Engineer: The target is the Ig-like V-type domain of the CD166 antigen homolog from Carassius auratus: VGTVIGLYGETIVVPCNDGTKKPDGLIFTKWKYVKDDGSPGDLLVKQAQKDEATVSATDGYKSRVSIAANSSLLIARGSLADQRVFTCMVVSFTNLEEYSVEVKV

The starting minibinder is: SAFDRFVGQINSPGMVKKLLNVIERAKGDFVGDRDLVEFFIRLLKKLREKMPGHPELQIRINRFLRLFRRAERRHNQ

Structure prediction before any mutation:
Amino acid sequence: VGTVIGLYGETIVVPCNDGTKKPDGLIFTKWKYVKDDGSPGDLLVKQAQKDEATVSATDGYKSRVSIAANSSLLIARGSLADQRVFTCMVVSFTNLEEYSVEVKV
Amino acid sequence: SAFDRFVGQINSPGMVKKLLNVIERAKGDFVGDRDLVEFFIRLLKKLREKMPGHPELQIRINRFLRLFRRAERRHNQ
């Protein structure tokens, strides 16, 4: 589990794994977290064959999250609410991997 | 097309088995996303066409198609 430091009011960059290359046969990358009540906090899905991610985030993330070309999660206007663990799920034809990053603001 | 490229990469019964195993592990994350449901319905229909001599795979594919088609209906109501 990695850690990144976000600055208040700035875009937080949360890496998906430390690698820059996507696996062969990539289907999608999904960013998510776990809400305070234990339920899934879905943010977005980027399908490998589409140009744009589908943002499923609600509440305070709906307008603030996006995904970079290297699969990093981008959280605009960082705040204390973003101090949590985010997980990217990388799904290919043959494998499923998850990578978690703790954000400190 | 990018979809045809994905389908072309899955050209053996062994790869189909691996993909079906991935779907089994992650279906809970797939059924809630309209775009993924649509993608997997398209993909599974194509794989079914490509694997006519593999009844075990056909059975698994059809089971996942039923799952994803139910999810599709929920998204469309």
């Amino acid at each position: 589990v990695g850690t990144v430091i976000g600055l208040y009011g700035e875009t937080i960059v949360v890496p998906c794994n430390d690698g820059t290359k996507k696996p062969d046969g990539l289907i999608f990358t999904k960013w998510k977290y776990v809400k305070d009540d234990g339920s899934p906090g879905d943010l977005l899905v980027k399908q490998a064959q589409k140009d744009e991610a589908t943002v499923s985030a609600t509440d305070g993330y709906k307008s603030r999250v996006s995904i970079a070309a290297n699969s990093s999660l981008l959280i605009a206007r960082g705040s204390l609410a973003d101090q949590r663990v985010f997980t990217c799920m990388v799904v290919s034809f043959t494998n499923l991997e998850e990578y978690s990053v703790e954000v400190k603001v | 097309s990018a979809f045809d490229r994905f389908v072309g990469q899955i050209n053996s019964p062994g790869m189909v088995k691996k993909l079906l195993n991935v779907i089994e592990r992650a279906k809970g994350d797939f059924v809630g996303d309209r775009d993924l449901v649509e993608f997997f319905i398209r993909l599974l229909k194509k794989l079914r066409e490509k694997m006519p001599g593999h009844p075990e795979l056909q059975i698994r594919i059809n089971r996942f198609l039923r799952l994803f088609r139910r999810a599709e209906r929920r998204h469309n109501q």

Analyst: All structures and effects on binding here are computed by a prediction model, not measured.

Engineer: What does K18A do to the binder? K18, in helix 2, touches the target's T94.

Analyst: It is predicted to be harmless. Alanine still reaches T94, so the long charged side chain seems dispensable. Only improvements carry forward, so the start stands.

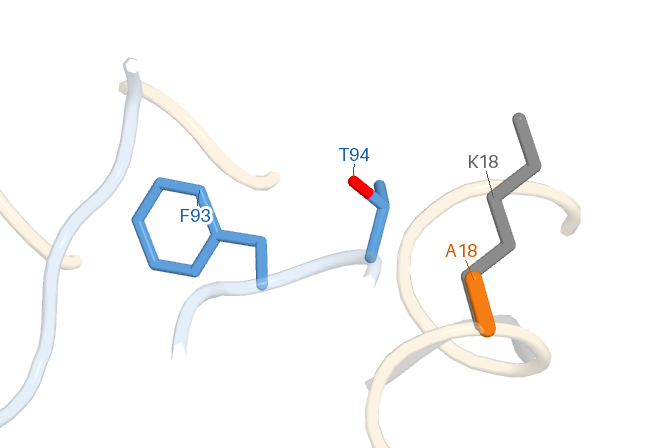
K18A near target F93 and T94, with the old side chain gray, the new one orange and target residues blue. Only one of the repeated predictions is pictured each time, with dashes for its possible hydrogen bonds; some don't hold up in repeat predictions, and the text doesn't count them.

Engineer: And A2S+K18T? A2, in helix 1, rests against target Q49, and K18 against T94.

Analyst: The mutant scores about the same. Serine only grazes Q49, while threonine keeps the T94 contact.

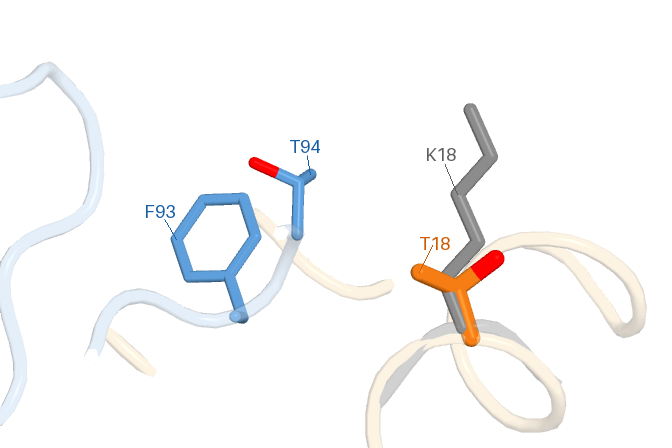
K18T from the double mutant, with target F93 and T94.

Engineer: What about K18T alone, beside that same T94?

Analyst: Again the score holds. The T94 contact survives, and binder L19 loses its backbone hydrogen bond to target F93 at no evident cost.

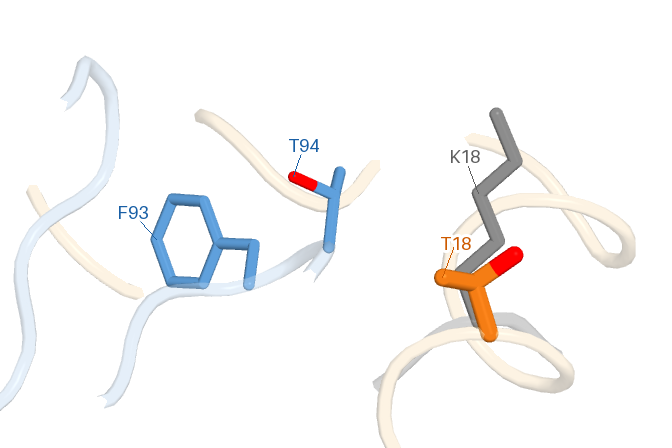
K18T with target F93 and T94.

Engineer: Does A2L, enlarging the residue against target Q49, matter?

Analyst: It is predicted to be neutral. Leucine meets Q49 as alanine does, and its extra bulk finds no new partner.

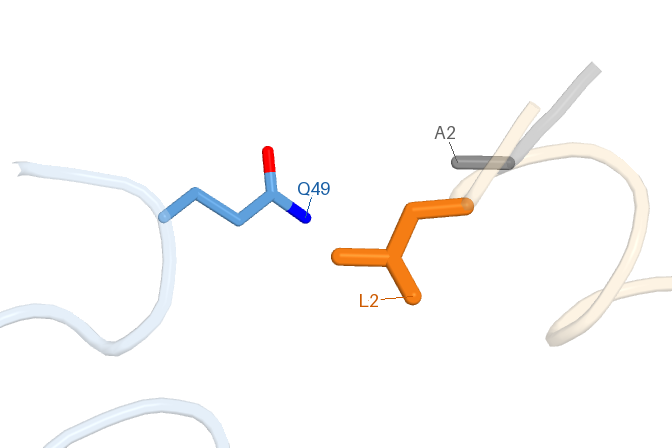
A2L beside target Q49, with the old binder laid onto the new pose.

Engineer: Binder I10 sits in a loop against target F93. How does I10Y fare?

Analyst: It scores level with the start. Tyrosine only brushes F93 and T94, and the binder shifts. Other F93 contacts disappear, but new ones, including binder R25 against target L96, may compensate.

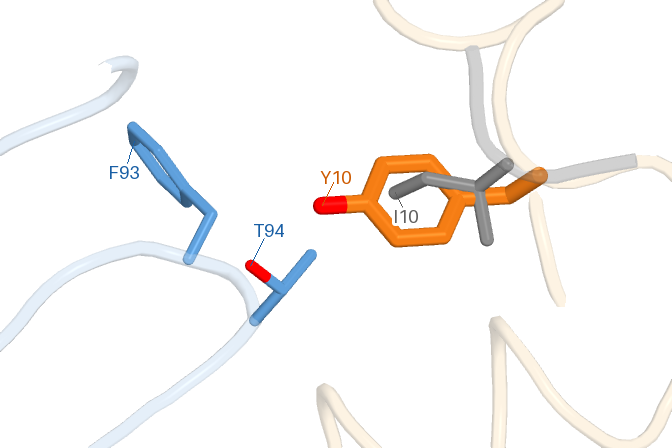
I10Y near target F93 and T94, with the old binder laid onto the new pose.

Engineer: G32, in binder helix 2, has no steady target contact. What about G32R?

Analyst: By the model, this mutant is far more likely to bind, and it becomes the best design so far. Arginine lies against target P40 and forms a salt bridge with D42. Reaching that acidic side chain probably outweighs both the nearby positive charge of target K30 and the loss of binder D35's salt bridge to target K50.

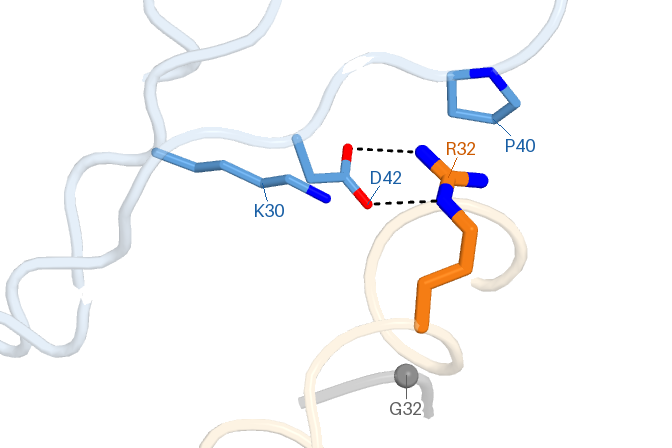
G32R with target K30, P40 and D42.

Engineer: Building on that, what does V22H do? This helix 2 valine touches target T94, N95 and L96.

Analyst: It is predicted to be harmful. Histidine keeps N95 and L96 but loses T94, and binder L19 comes away from target F93. The larger, polar ring may fit poorly where the chains run close.

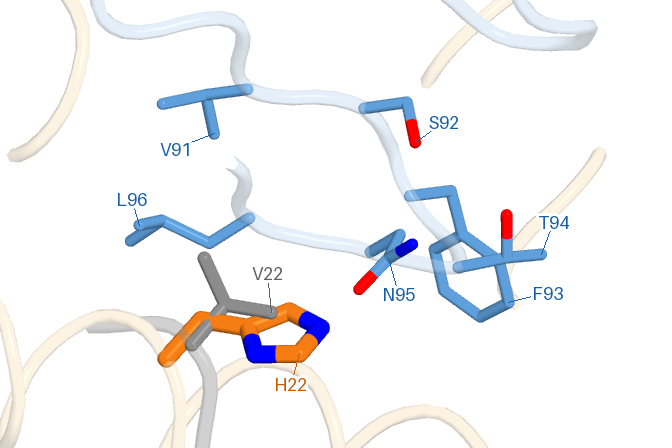
V22H beside the target stretch from V91 to L96.

Engineer: And R32H, replacing the arginine that meets target P40 and D42?

Analyst: That is far inferior by the score. Histidine makes no steady target contact. Being shorter and mostly uncharged, it presumably cannot pair with D42, and the return of binder D35's salt bridge does not rescue it.

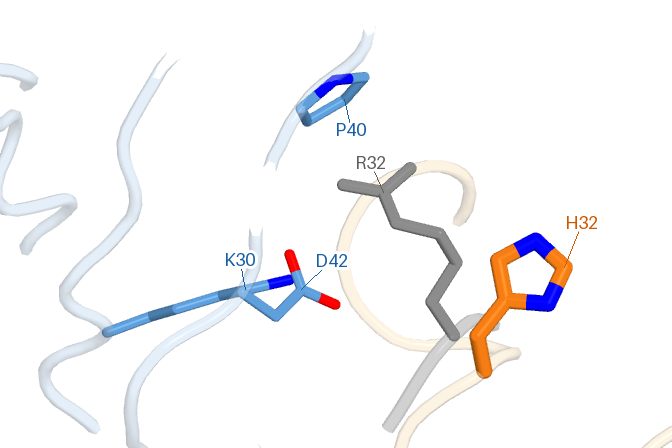
R32H with target K30, P40 and D42.

Engineer: L19, in binder helix 2, leans on target F93, and their backbones share a hydrogen bond. What happens with L19Y?

Analyst: The model makes it less likely to bind. Tyrosine touches target I27 and F93 and hydrogen-bonds to the F93 backbone. However, binder I10 loses F93, and binder V22 loses T94 and N95, suggesting that the ring displaces its neighbors.

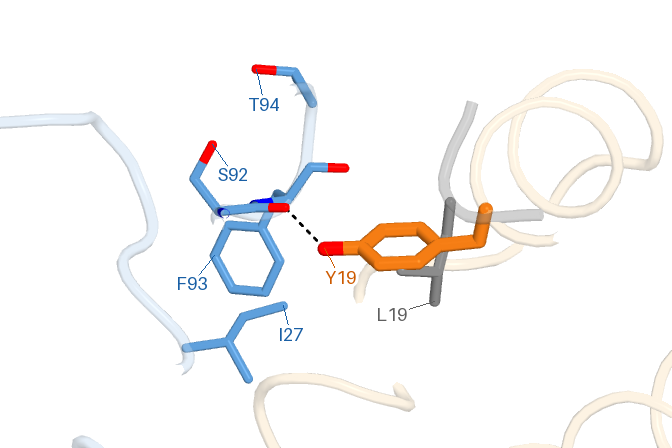
L19Y with target I27, S92, F93 and T94.

Engineer: How about F6M+D35T? F6, in helix 1, touches target F93, and D35, in helix 3, hydrogen-bonds to target T54.

Analyst: The pair is predicted to be helpful and joins R32 in the best design so far. Methionine keeps the F93 contact, while threonine only skims target Q47 and T54. The contacts don't explain the gain, and neither swap can be credited alone.

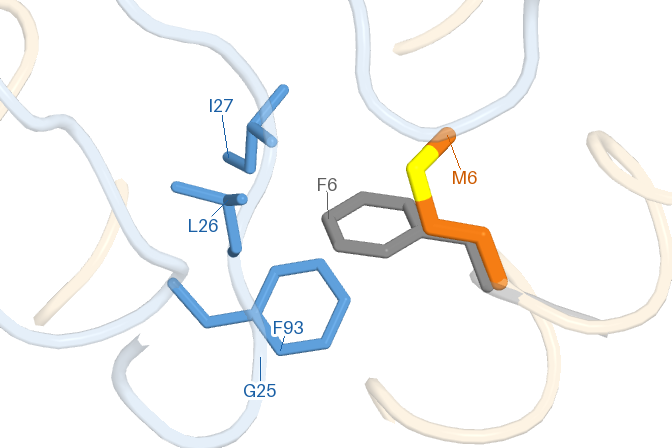
F6M with target G25, L26, I27 and F93.

Engineer: With that methionine against target F93, what does M6W give?

Analyst: An inferior design, by the score. Tryptophan reaches target I27 as well as F93, but contacts elsewhere with target Q49, L96 and K30 are lost. Its bulk may disturb how the helices sit.

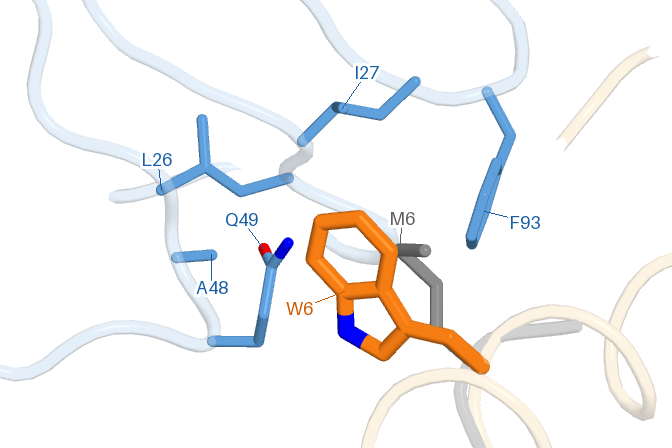
M6W with target L26, I27, A48, Q49 and F93.

Engineer: Binder D29, in helix 2, forms salt bridges with target K30 and K32, touches M89 and lies near D42. What about D29S?

Analyst: The score hardly moves, so D29 stays. Serine hydrogen-bonds to K30, binder A26 gains target M89, and binder T35 bonds to target Q47. These gains, and less repulsion from D42, may offset the lost salt bridges.

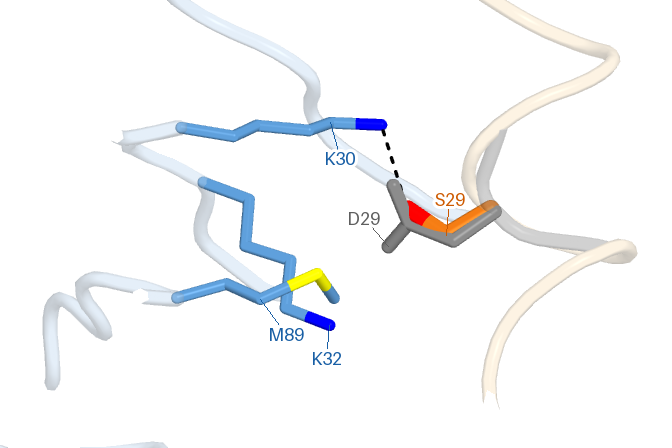
D29S with target K30, K32 and M89.

Engineer: Its neighbor F30 contacts target F28, M89 and V91. How does F30I do?

Analyst: It is superior by the score and becomes the best design so far. Isoleucine retains only F28, while binder L36 gains contact with target Q47. A smaller hydrophobic side chain might let helix 3 settle better, though the contacts leave that uncertain.

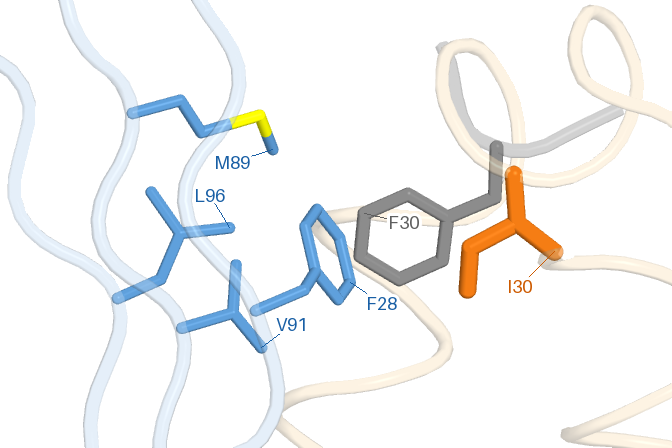
F30I with target F28, M89, V91 and L96.

Engineer: Q9, in binder helix 1, lies against target F93. What does Q9H change?

Analyst: Little, by the model. Histidine scarcely reaches F93, which suggests that this particular contact contributes little.

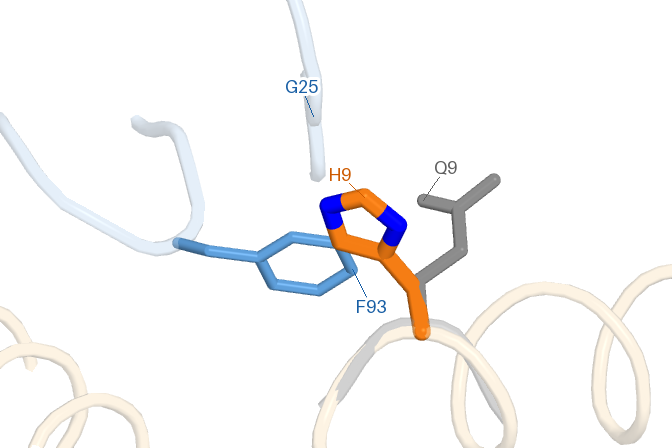
Q9H with target G25 and F93.

Engineer: And Q9R+L67M? Q9 has that F93 contact, while L67, in helix 4, has no steady target partner.

Analyst: The pair is predicted to be harmless and is not kept. Arginine holds F93 and adds a salt bridge to target D24, while methionine stays off the interface. The cost of shedding water may cancel the new attraction.

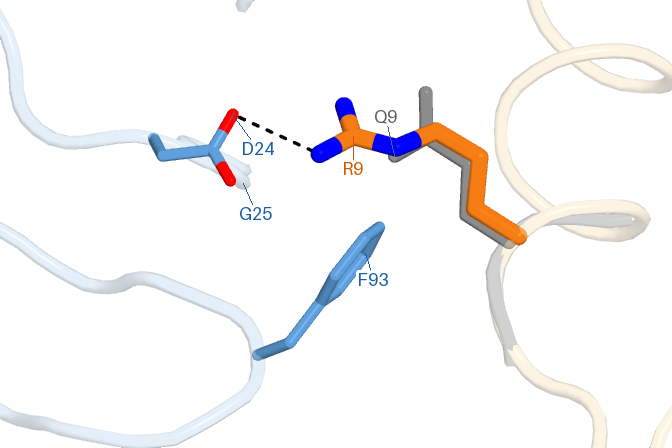
Q9R with target D24, G25 and F93.

Engineer: L36, in binder helix 3, sits against target F28, V45 and Q47. What about L36Y?

Analyst: By the model, it is far less likely to bind. Tyrosine meets the same residues, but binder I30 loses target F28. The site probably suits a compact hydrophobic side chain and lacks room for a hydroxyl-bearing ring.

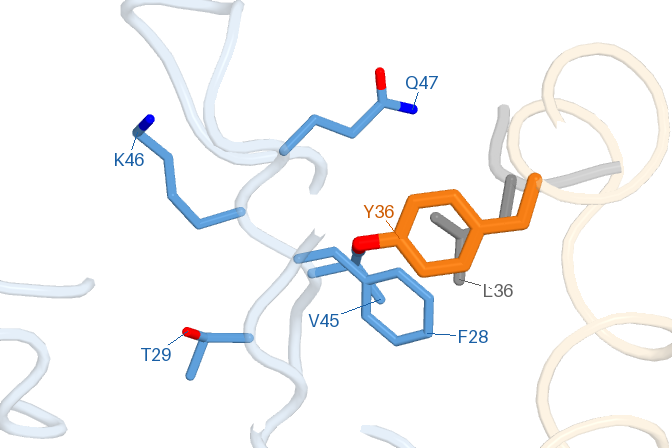
L36Y with target F28, T29, V45, K46 and Q47.

Engineer: What does T35L+F39S do? In helix 3, T35 lightly brushes target Q47, K50 and T54, and F39 touches target I27 and Q49.

Analyst: It scores about level with the best design so far and is not kept. Leucine makes a backbone hydrogen bond to Q47, and serine also bonds to Q47, perhaps making up for the lost ring contacts.

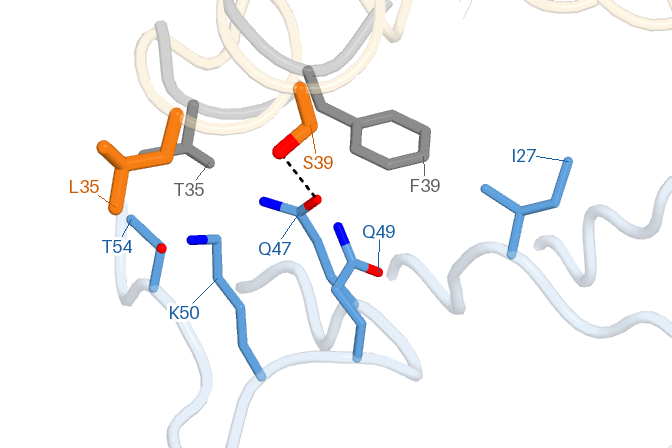
T35L+F39S with target I27, Q47, Q49, K50 and T54.

Engineer: Which design is best overall?

Analyst: F6M+F30I+G32R+D35T, which by the model is far more likely to bind than the start and has a confidently predicted interface. Its sequence is: SAFDRMVGQINSPGMVKKLLNVIERAKGDIVRDRTLVEFFIRLLKKLREKMPGHPELQIRINRFLRLFRRAERRHNQ

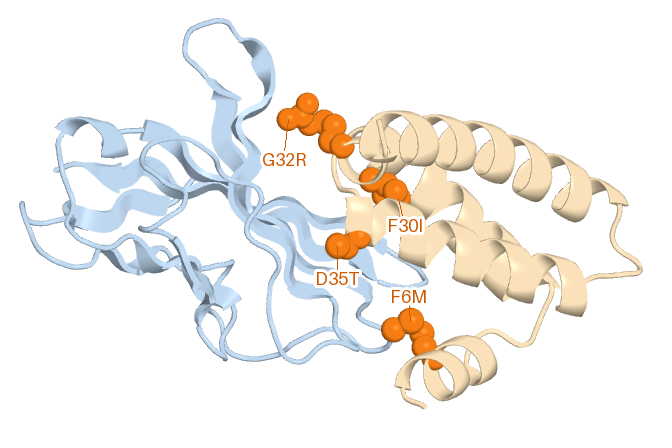
The final complex, with the target pale blue, the binder pale orange and side chains that differ from the start as orange spheres.

Engineer: What does this target want from a binder?

Analyst: The predictions most clearly favor arginine at binder position 32, long and positive enough to reach target P40 and D42. They also favor moderately sized hydrophobic side chains: binder L36 and I30 around target F28, and binder L19 and V22 along target F93 to N95. Methionine at 6, against F93, and threonine at 35 are favored as a pair.

Binder positions 2, 9, 10, 18 and 29 tolerate the swaps tried, as does 39 when changed together with 35. An added salt bridge is not automatically a predicted gain.

The predictions argue against glycine or histidine at 32, and against tryptophan at 6, tyrosine at 19 or 36, and histidine at 22. Those rings at 6, 19, 22 and 36 still touch the target, but each comes with lost contacts elsewhere in the interface.